Shaping a minibinder for a DUF600 family protein

The surface in question belongs to a DUF600 family protein from Salinimonas sediminis, and it spans several beta strands, adjoining loops and part of a helix. The binder is an 81-residue protein built from strands and a helix. Every structure and outcome here comes from computer prediction, with no laboratory measurement behind it.

Target sequence: MNTMEKQIEILNKLANIMIESYNYKYHKLVCNFELDLEDESVGQEFYSVYDGRRSNLLLDDPDWIVSDLIFDLQNEMYLHTGGRWNAFTLTILQNGESSTDFKYG

Starting binder: GKSLEIEVVIVVTKGEHVVIVVVKVKVEEVTEESLEIAEAVLEHLREMAERKVEKGESVIIVVEVTIGKDLSIRITQFKNN

Computed backbone of the complex, before any changes:
């Protein structure tokens, strides 16, 4: 078990939560995460896009694990890269491809 | 339009375990739709708190919900309280 394998596992869990949270057609699903280490808080904004229209909704997170996953992901990436991001966007396309975008500072 | 800011405290107990969810809701424009969204969010958070206490955790969770053109939440968990 290494940091790369943990990062992939966390990303897959987040993606699955996003997919299972939305039961309608989409061209893409997007979740913006904003992490504040001092407050130990995570902001979440989840939406779908279909034909250029956004639909905002909550992630279906009945175990309250998304915040823990975000903190764990940031820590695993810190151990791997030495950097700490404070914002992260996860995008899932209708064809199953996903992309990540991390913002530092 | 009118705005609304409220605080709701959800307390769920099981045995010696307590989950407290303090929900701060800001509705930027009060409409029938935005109030329905607020109610759905509060029901969802209560269900999540019930699940958390069933797992034997005691925690205080602060959720800040902003309902406007977009829906955003911010979650802070204070474990071992």
């Amino acid at each position: 078990m290494n940091t790369m394998e943990k990062q992939i596992e966390i990303l897959n869990k987040l993606a699955n939560i996003m997919i299972e949270s939305y039961n309608y057609k989409y061209h893409k699903l997007v979740c913006n995460f904003e992490l504040d280490l001092e407050d130990e808080s995570v902001g979440q904004e989840f939406y779908s896009v279909y034909d250029g229209r956004r639909s905002n909704l909550l992630l279906d997170d009945p175990d309250w694990i998304v915040s823990d996953l975000i903190f764990d992901l940031q820590n695993e990436m810190y151990l791997h890269t030495g950097g700490r991001w404070n914002a992260f966007t996860l995008t899932i396309l209708q064809n199953g491809e996903s992309s990540t975008d991390f913002k530092y500072g | 339009g009118k705005s609304l800011e409220i605080e709701v405290v959800i307390v769920v107990t099981k045995g010696e375990h307590v989950v407290i969810v303090v929900v701060k809701v800001k509705v930027e424009e009060v409409t029938e739709e935005s109030l329905e969204i607020a109610e759905a969010v509060l029901e969802h958070l209560r269900e999540m708190a019930e699940r958390k206490v069933e797992k034997g955790e005691s925690v205080i969770i602060v959720v800040e919900v902003t309902i406007g053109k977009d829906l955003s939440i911010r979650i802070t968990q204070f474990k071992n309280n």

The starting binder has no reliable predicted placement on the target. Each trial makes one or more swaps in the best design so far and is compared with that design.

Imagine a binder with V41->L in the helix, D70->S in a loop, and I73->K and R74->Q in the fourth strand. How does its predicted affinity compare? It is lower. Neither version docks convincingly, so no contact explains the drop, and the starting design stays.

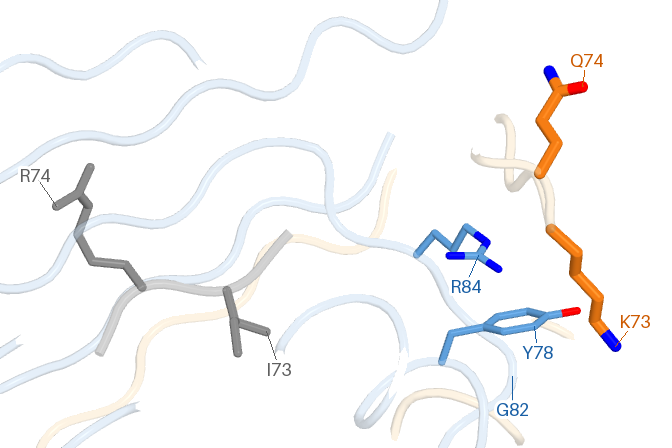
Binder swaps R74->Q and I73->K near target Y78, G82 and R84, with the old binder laid onto the new pose, old side chains gray, new ones orange and target residues blue. Here and below, any dashes link polar atoms that lie close in one sampled model; the discussion ignores those that don't recur across predictions.

Does modelled binding go up, down or stay flat after M48->I in the helix, I61->V in the third strand, K69->Q in a loop and I75->Q in the fourth strand? Down. The placement remains uncertain, and none of the four swaps can be singled out.

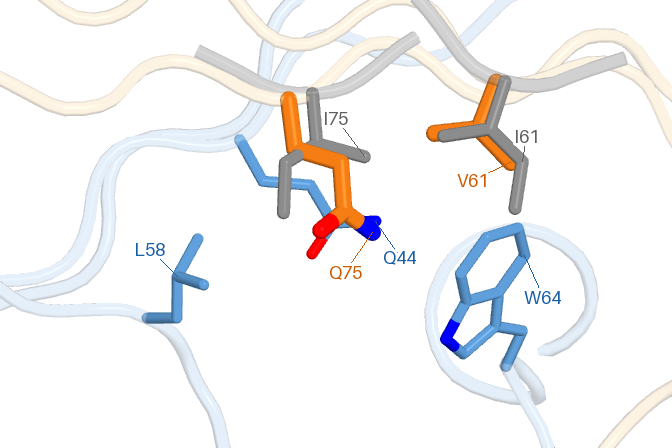
Binder swaps I75->Q and I61->V near target Q44, L58 and W64, with the old binder laid onto the new pose.

Does I6->E, in the first strand, improve or spoil predicted binding? It seems to do neither. Trading a hydrophobic side chain for an acidic one leaves the binder without a settled position, and the swap is dropped.

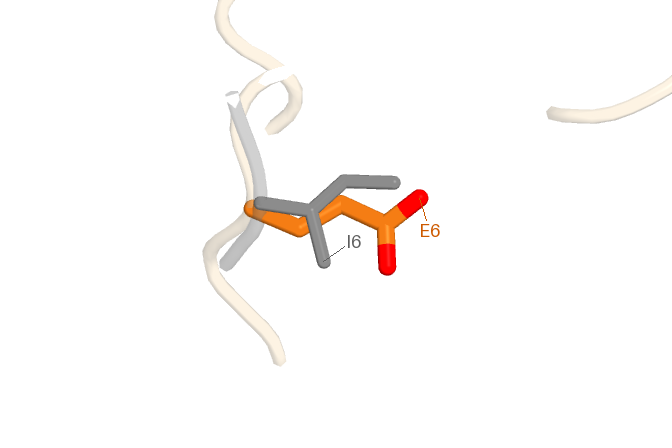
Binder swap I6->E, with no target residue close enough to draw.

Are M48->F in the helix and I61->F in the third strand enhancing, neutral or detrimental for computed affinity? Together they are detrimental. Both add aromatic bulk, but there is no trustworthy complex in which to see how the rings fit.

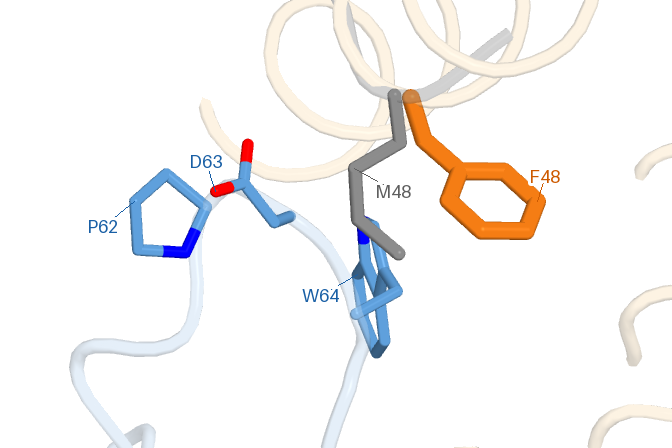
Binder swap M48->F near target P62, D63 and W64, with the old binder laid onto the new pose.

What is the predicted effect of S72->N, R74->N and T76->S in the fourth strand, with K79->H in the loop beyond? Negative. The binder gives up two positively charged side chains and still finds no clear seat, so the cause is unknown.

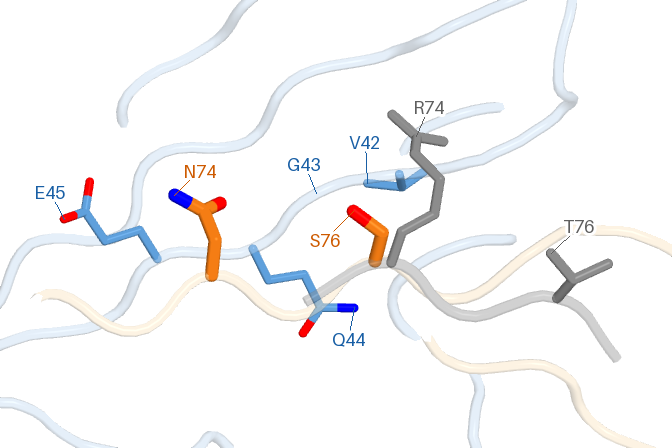
Binder swaps R74->N and T76->S near target V42, G43, Q44 and E45, with the old binder laid onto the new pose.

Is a variant with only M48->Y in the helix expected to bind less well? Yes, less well. This time one swap is responsible. A rigid ring may suit the position less than flexible methionine, though no dependable contacts support that guess.

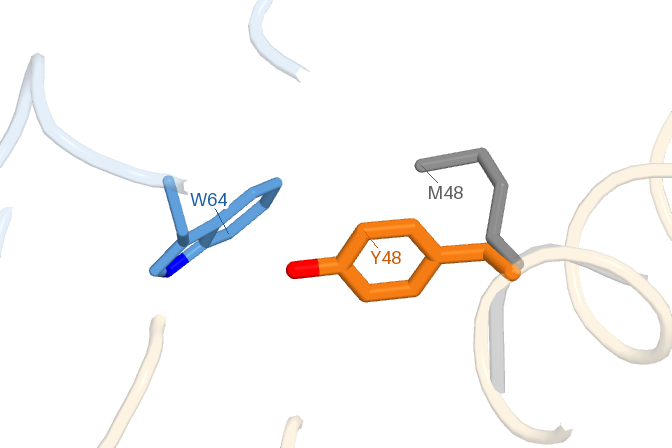
Binder swap M48->Y near target W64, with the old binder laid onto the new pose.

Suppose the fourth strand takes I73->N and I75->S. How does predicted affinity compare? It is lower. Two strand-favoring hydrophobic residues become small polar ones, which might weaken the strand, but the docking is too uncertain to tell. The starting design remains the best so far.

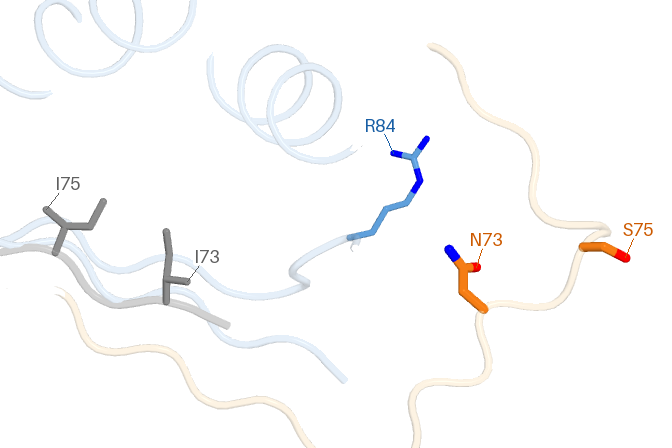
Binder swaps I75->S and I73->N near target R84, with the old binder laid onto the new pose.

Which way does modelled binding move after H44->W in the helix and I73->V in the fourth strand? Up, and a credible complex appears. Binder W44 rests against target L58 and L59 and hydrogen bonds to the backbone of L59. Binder V73 forms a backbone-to-backbone hydrogen bond with target Q44, as neighboring strands do in a sheet. A large ring plausibly suits the two leucines, but the swaps come together and share the credit. Both are carried forward.

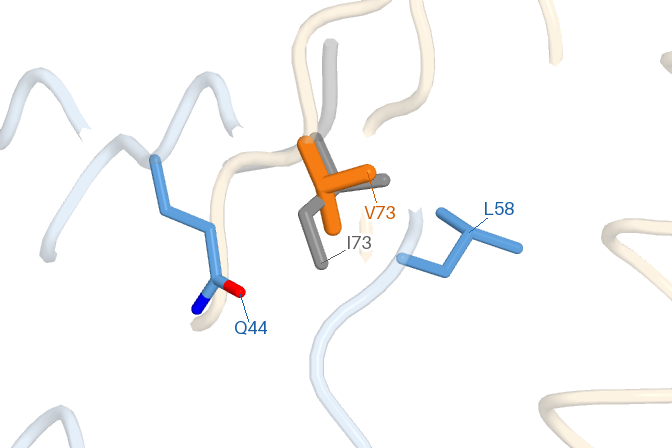
Binder swap I73->V near target Q44 and L58.

Do R51->M and K52->R in the helix, D70->H in a loop and L71->P in the fourth strand improve or spoil predicted binding? They spoil it badly, and the complex loses definition. Before the swaps, binder R51 has a salt bridge with target D60, and binder K52 touches target W64 and hydrogen bonds to the backbone of target D63. Binder D70 pairs with target R54 while sitting near the like charge of target E45, and binder L71 lies against target N56 and L58. Proline, which lacks a backbone hydrogen and disrupts strands, is one suspect among the four.

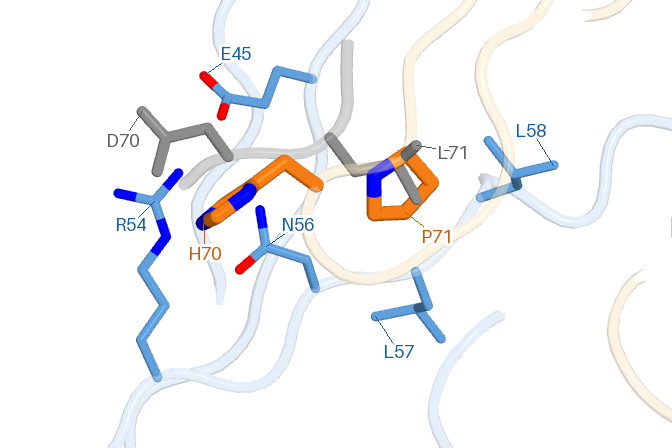
Binder swaps L71->P and D70->H near target E45, R54, N56, L57 and L58.

How would you classify V41->I in the helix and I75->L in the fourth strand, in terms of computed affinity? Strongly detrimental. Binder V41 touches target L58, while binder I75 touches target W64 and pairs its backbone with target V42. After the swaps, no firm placement survives. Both keep their hydrophobic character, so shape or strand preference may be what matters.

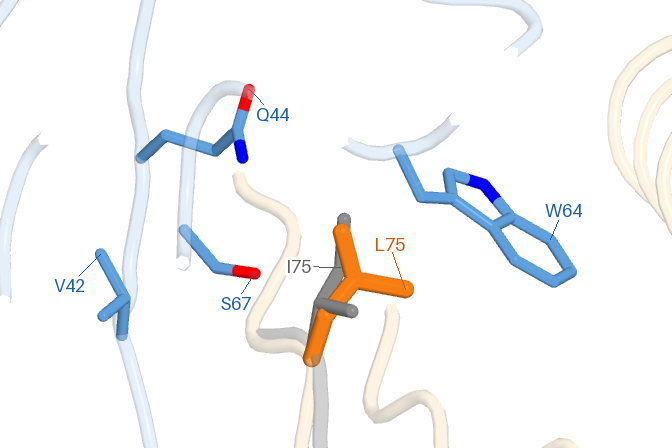
Binder swap I75->L near target V42, Q44, W64 and S67.

What does V73->I, in the fourth strand, do to predicted binding? The effect is positive. The restored isoleucine keeps the backbone bond with target Q44 and now also packs against that residue, while binder V21 gains contact with target W64. The extra carbon probably makes a snugger fit. The swap is kept, leaving W44 as the binder's only difference from the start.

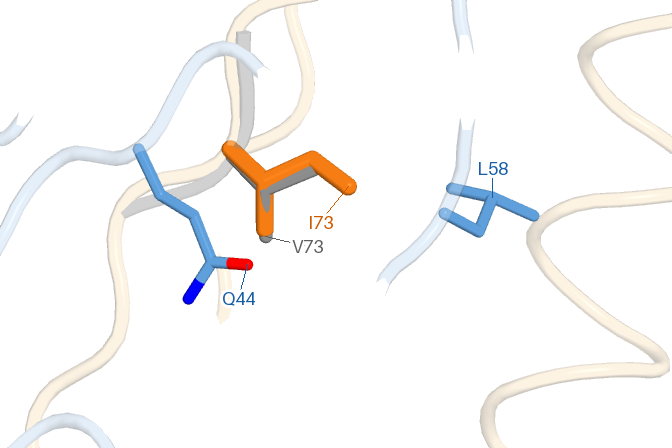
Binder swap V73->I near target Q44 and L58.

Is the binder expected to bind less well with I20->E in the second strand, W44->H and E47->R in the helix, and T66->V in the third strand? No, it is predicted to bind far better, and all four swaps are kept. Binder H44 retains the contact with target L58 and the bond to the backbone of target L59, but gives up the tryptophan's packing on L59. The other three positions make no lasting target contact before or after.

The binder also shifts. Its L71 gains a backbone hydrogen bond with target N56, replacing one from its K69, and its I73 settles against target N56 and L58. Binder V63 leaves target W64, and binder D70 moves away from target E45, which may relieve repulsion. The gain could come from this new seating, but no single swap can claim it.

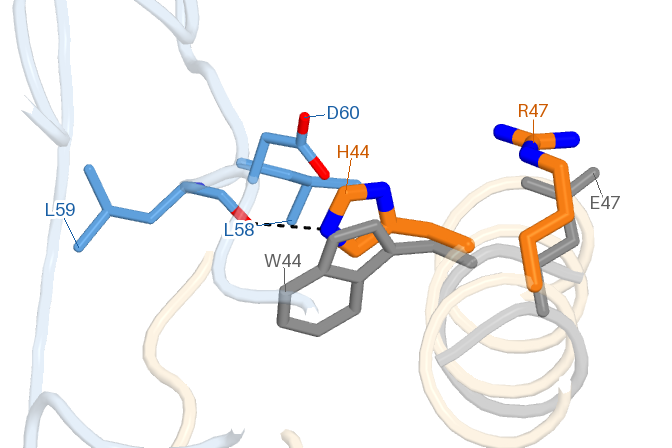
Binder swaps W44->H and E47->R near target L58, L59 and D60.

Picture T76->L in the fourth strand and K79->R in the following loop. Where does predicted affinity land? Much lower. Binder T76 lies against target G43, and binder K79 pairs its backbone with target E40 and packs against E40 and target F71. Neither replacement holds a stable contact, and binder R74 loses its salt bridges with target E34 and E45. The larger side chains may unseat this end of the strand, even though the positive charge is preserved.

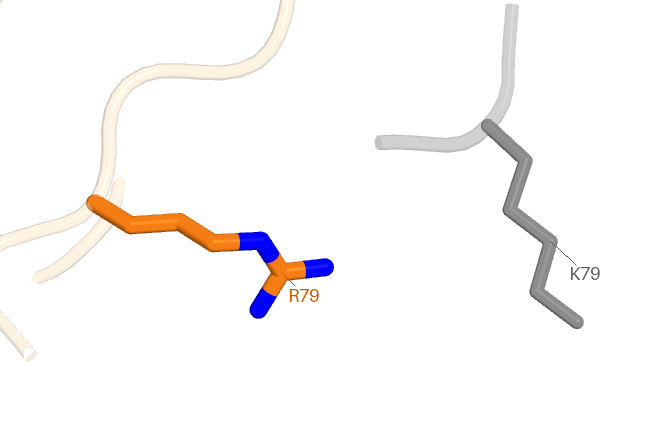
Binder swap K79->R, with the old binder laid onto the new pose and no target residue close enough to draw.

After R51->L in the helix, is modelled binding up, down or flat? Flat, so the arginine stays. Leucine loses the salt bridge with target D60 but still leans on target P62. That suggests the charge pair adds little, perhaps because water competes for it, and that a nonpolar side chain can serve here.

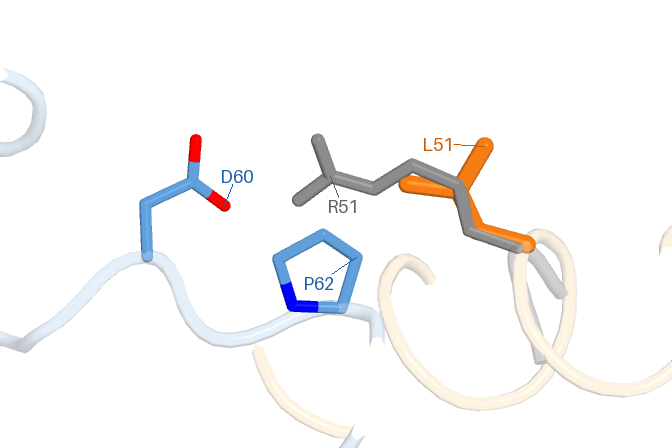
Binder swap R51->L near target D60 and P62.

Do A49->V, R51->M and K52->V in the helix, with K79->N in a loop, help or harm predicted binding? They harm it greatly, and the docking becomes unreliable. Binder A49 only grazes target W64, but binder K52 lies against target D63 and W64 and bonds to the backbone of D63, which valine's side chain cannot do. The contacts of binder R51 with target D60 and P62, and of binder K79 with target E40 and F71, are also at stake. Since position 51 tolerates leucine, the other swaps look likelier causes.

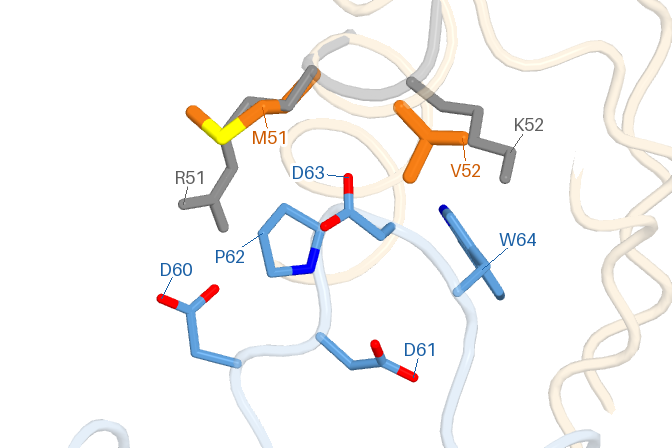
Binder swaps R51->M and K52->V near target D60, D61, P62, D63 and W64, with the variant laid onto the earlier design's pose.

For computed affinity, are E20->L in the second strand and M48->Q in the helix enhancing, neutral or detrimental? Neutral, and they are not kept. Binder position 20 still has no consistent partner on the target. Binder Q48 packs against target D61, P62 and W64 as methionine does, and adds hydrogen bonds involving D61 and W64. Meanwhile binder R74 loses both salt bridges, so gains and losses may cancel. Glutamine's similar length and flexibility probably explain its fit.

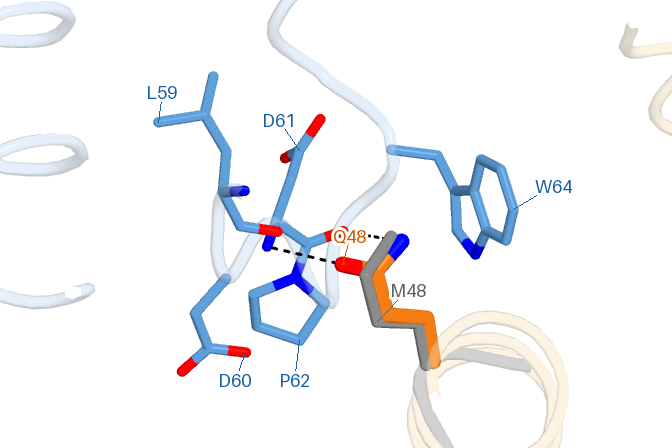
Binder swap M48->Q near target L59, D60, D61, P62 and W64.

What is the predicted effect of K52->L in the helix with S72->Q, R74->N and Q77->L in the fourth strand? Sharply negative, with no convincing complex left. Binder S72 only brushes target E45, R54 and N56, but the others have more to lose. Leucine cannot supply the side-chain hydrogen bonds that binder K52 can offer the backbone of target D63, or binder Q77 can offer target S67. Asparagine lacks the charge that pairs binder R74 with target E34 and E45. Any of these losses could contribute.

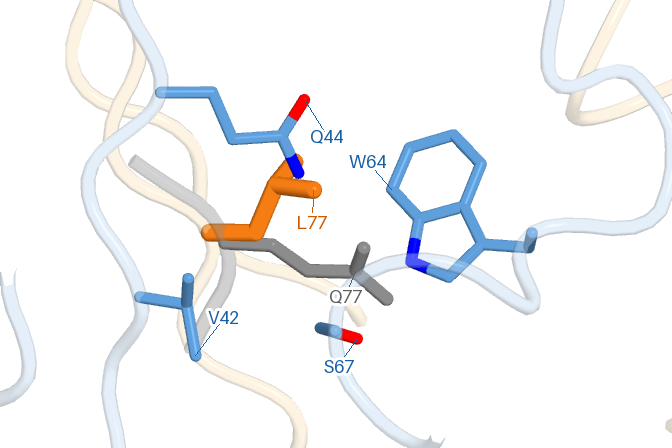
Binder swap Q77->L near target V42, Q44, W64 and S67.

The best design overall is the one made with I20->E, W44->H, E47->R and T66->V. It has a confidently modelled interface and is predicted to bind far better than the start. Because positions 44 and 73 return to their original residues, it differs from the start only by I20->E, E47->R and T66->V. None of these steadily touches the target, so their effect is presumably indirect.

Final binder: GKSLEIEVVIVVTKGEHVVEVVVKVKVEEVTEESLEIAEAVLEHLRRMAERKVEKGESVIIVVEVVIGKDLSIRITQFKNN

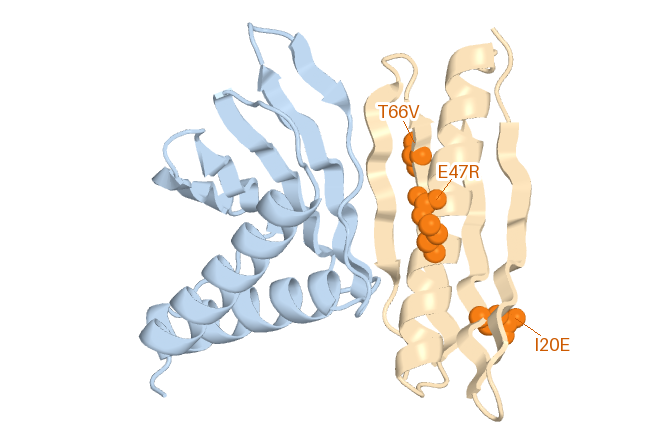
The whole final complex, with the target pale blue, the binder pale orange and the side chains that differ from the start as orange spheres.

The predictions favor a binder that lays a strand alongside the target's own, with the backbones of binder I75, Q77 and K79 paired to target Q44, V42 and E40. Along that strand they favor isoleucine at 73, against target N56 and L58, and keeping I75, a compact T76 over target G43, and a polar Q77 beside target S67. Binder R74 complements the acidic target E34 and E45, although one variant loses those bridges at no net cost.

The favored design also surrounds target W64 with the hydrophobic binder residues V21, L45, M48 and I61, and covers target L58 with binder V41 and H44. Position 48 appears to want a long, flexible side chain, and the lysines at binder 52 and 55 suit target D63. Position 51 accepts arginine or leucine against target P62. The predictions argue against aromatic rings at 48 and, less surely because these swaps come in groups, against proline at 71, reshaping 41 and 75 together, or replacing K52, T76, Q77 or K79.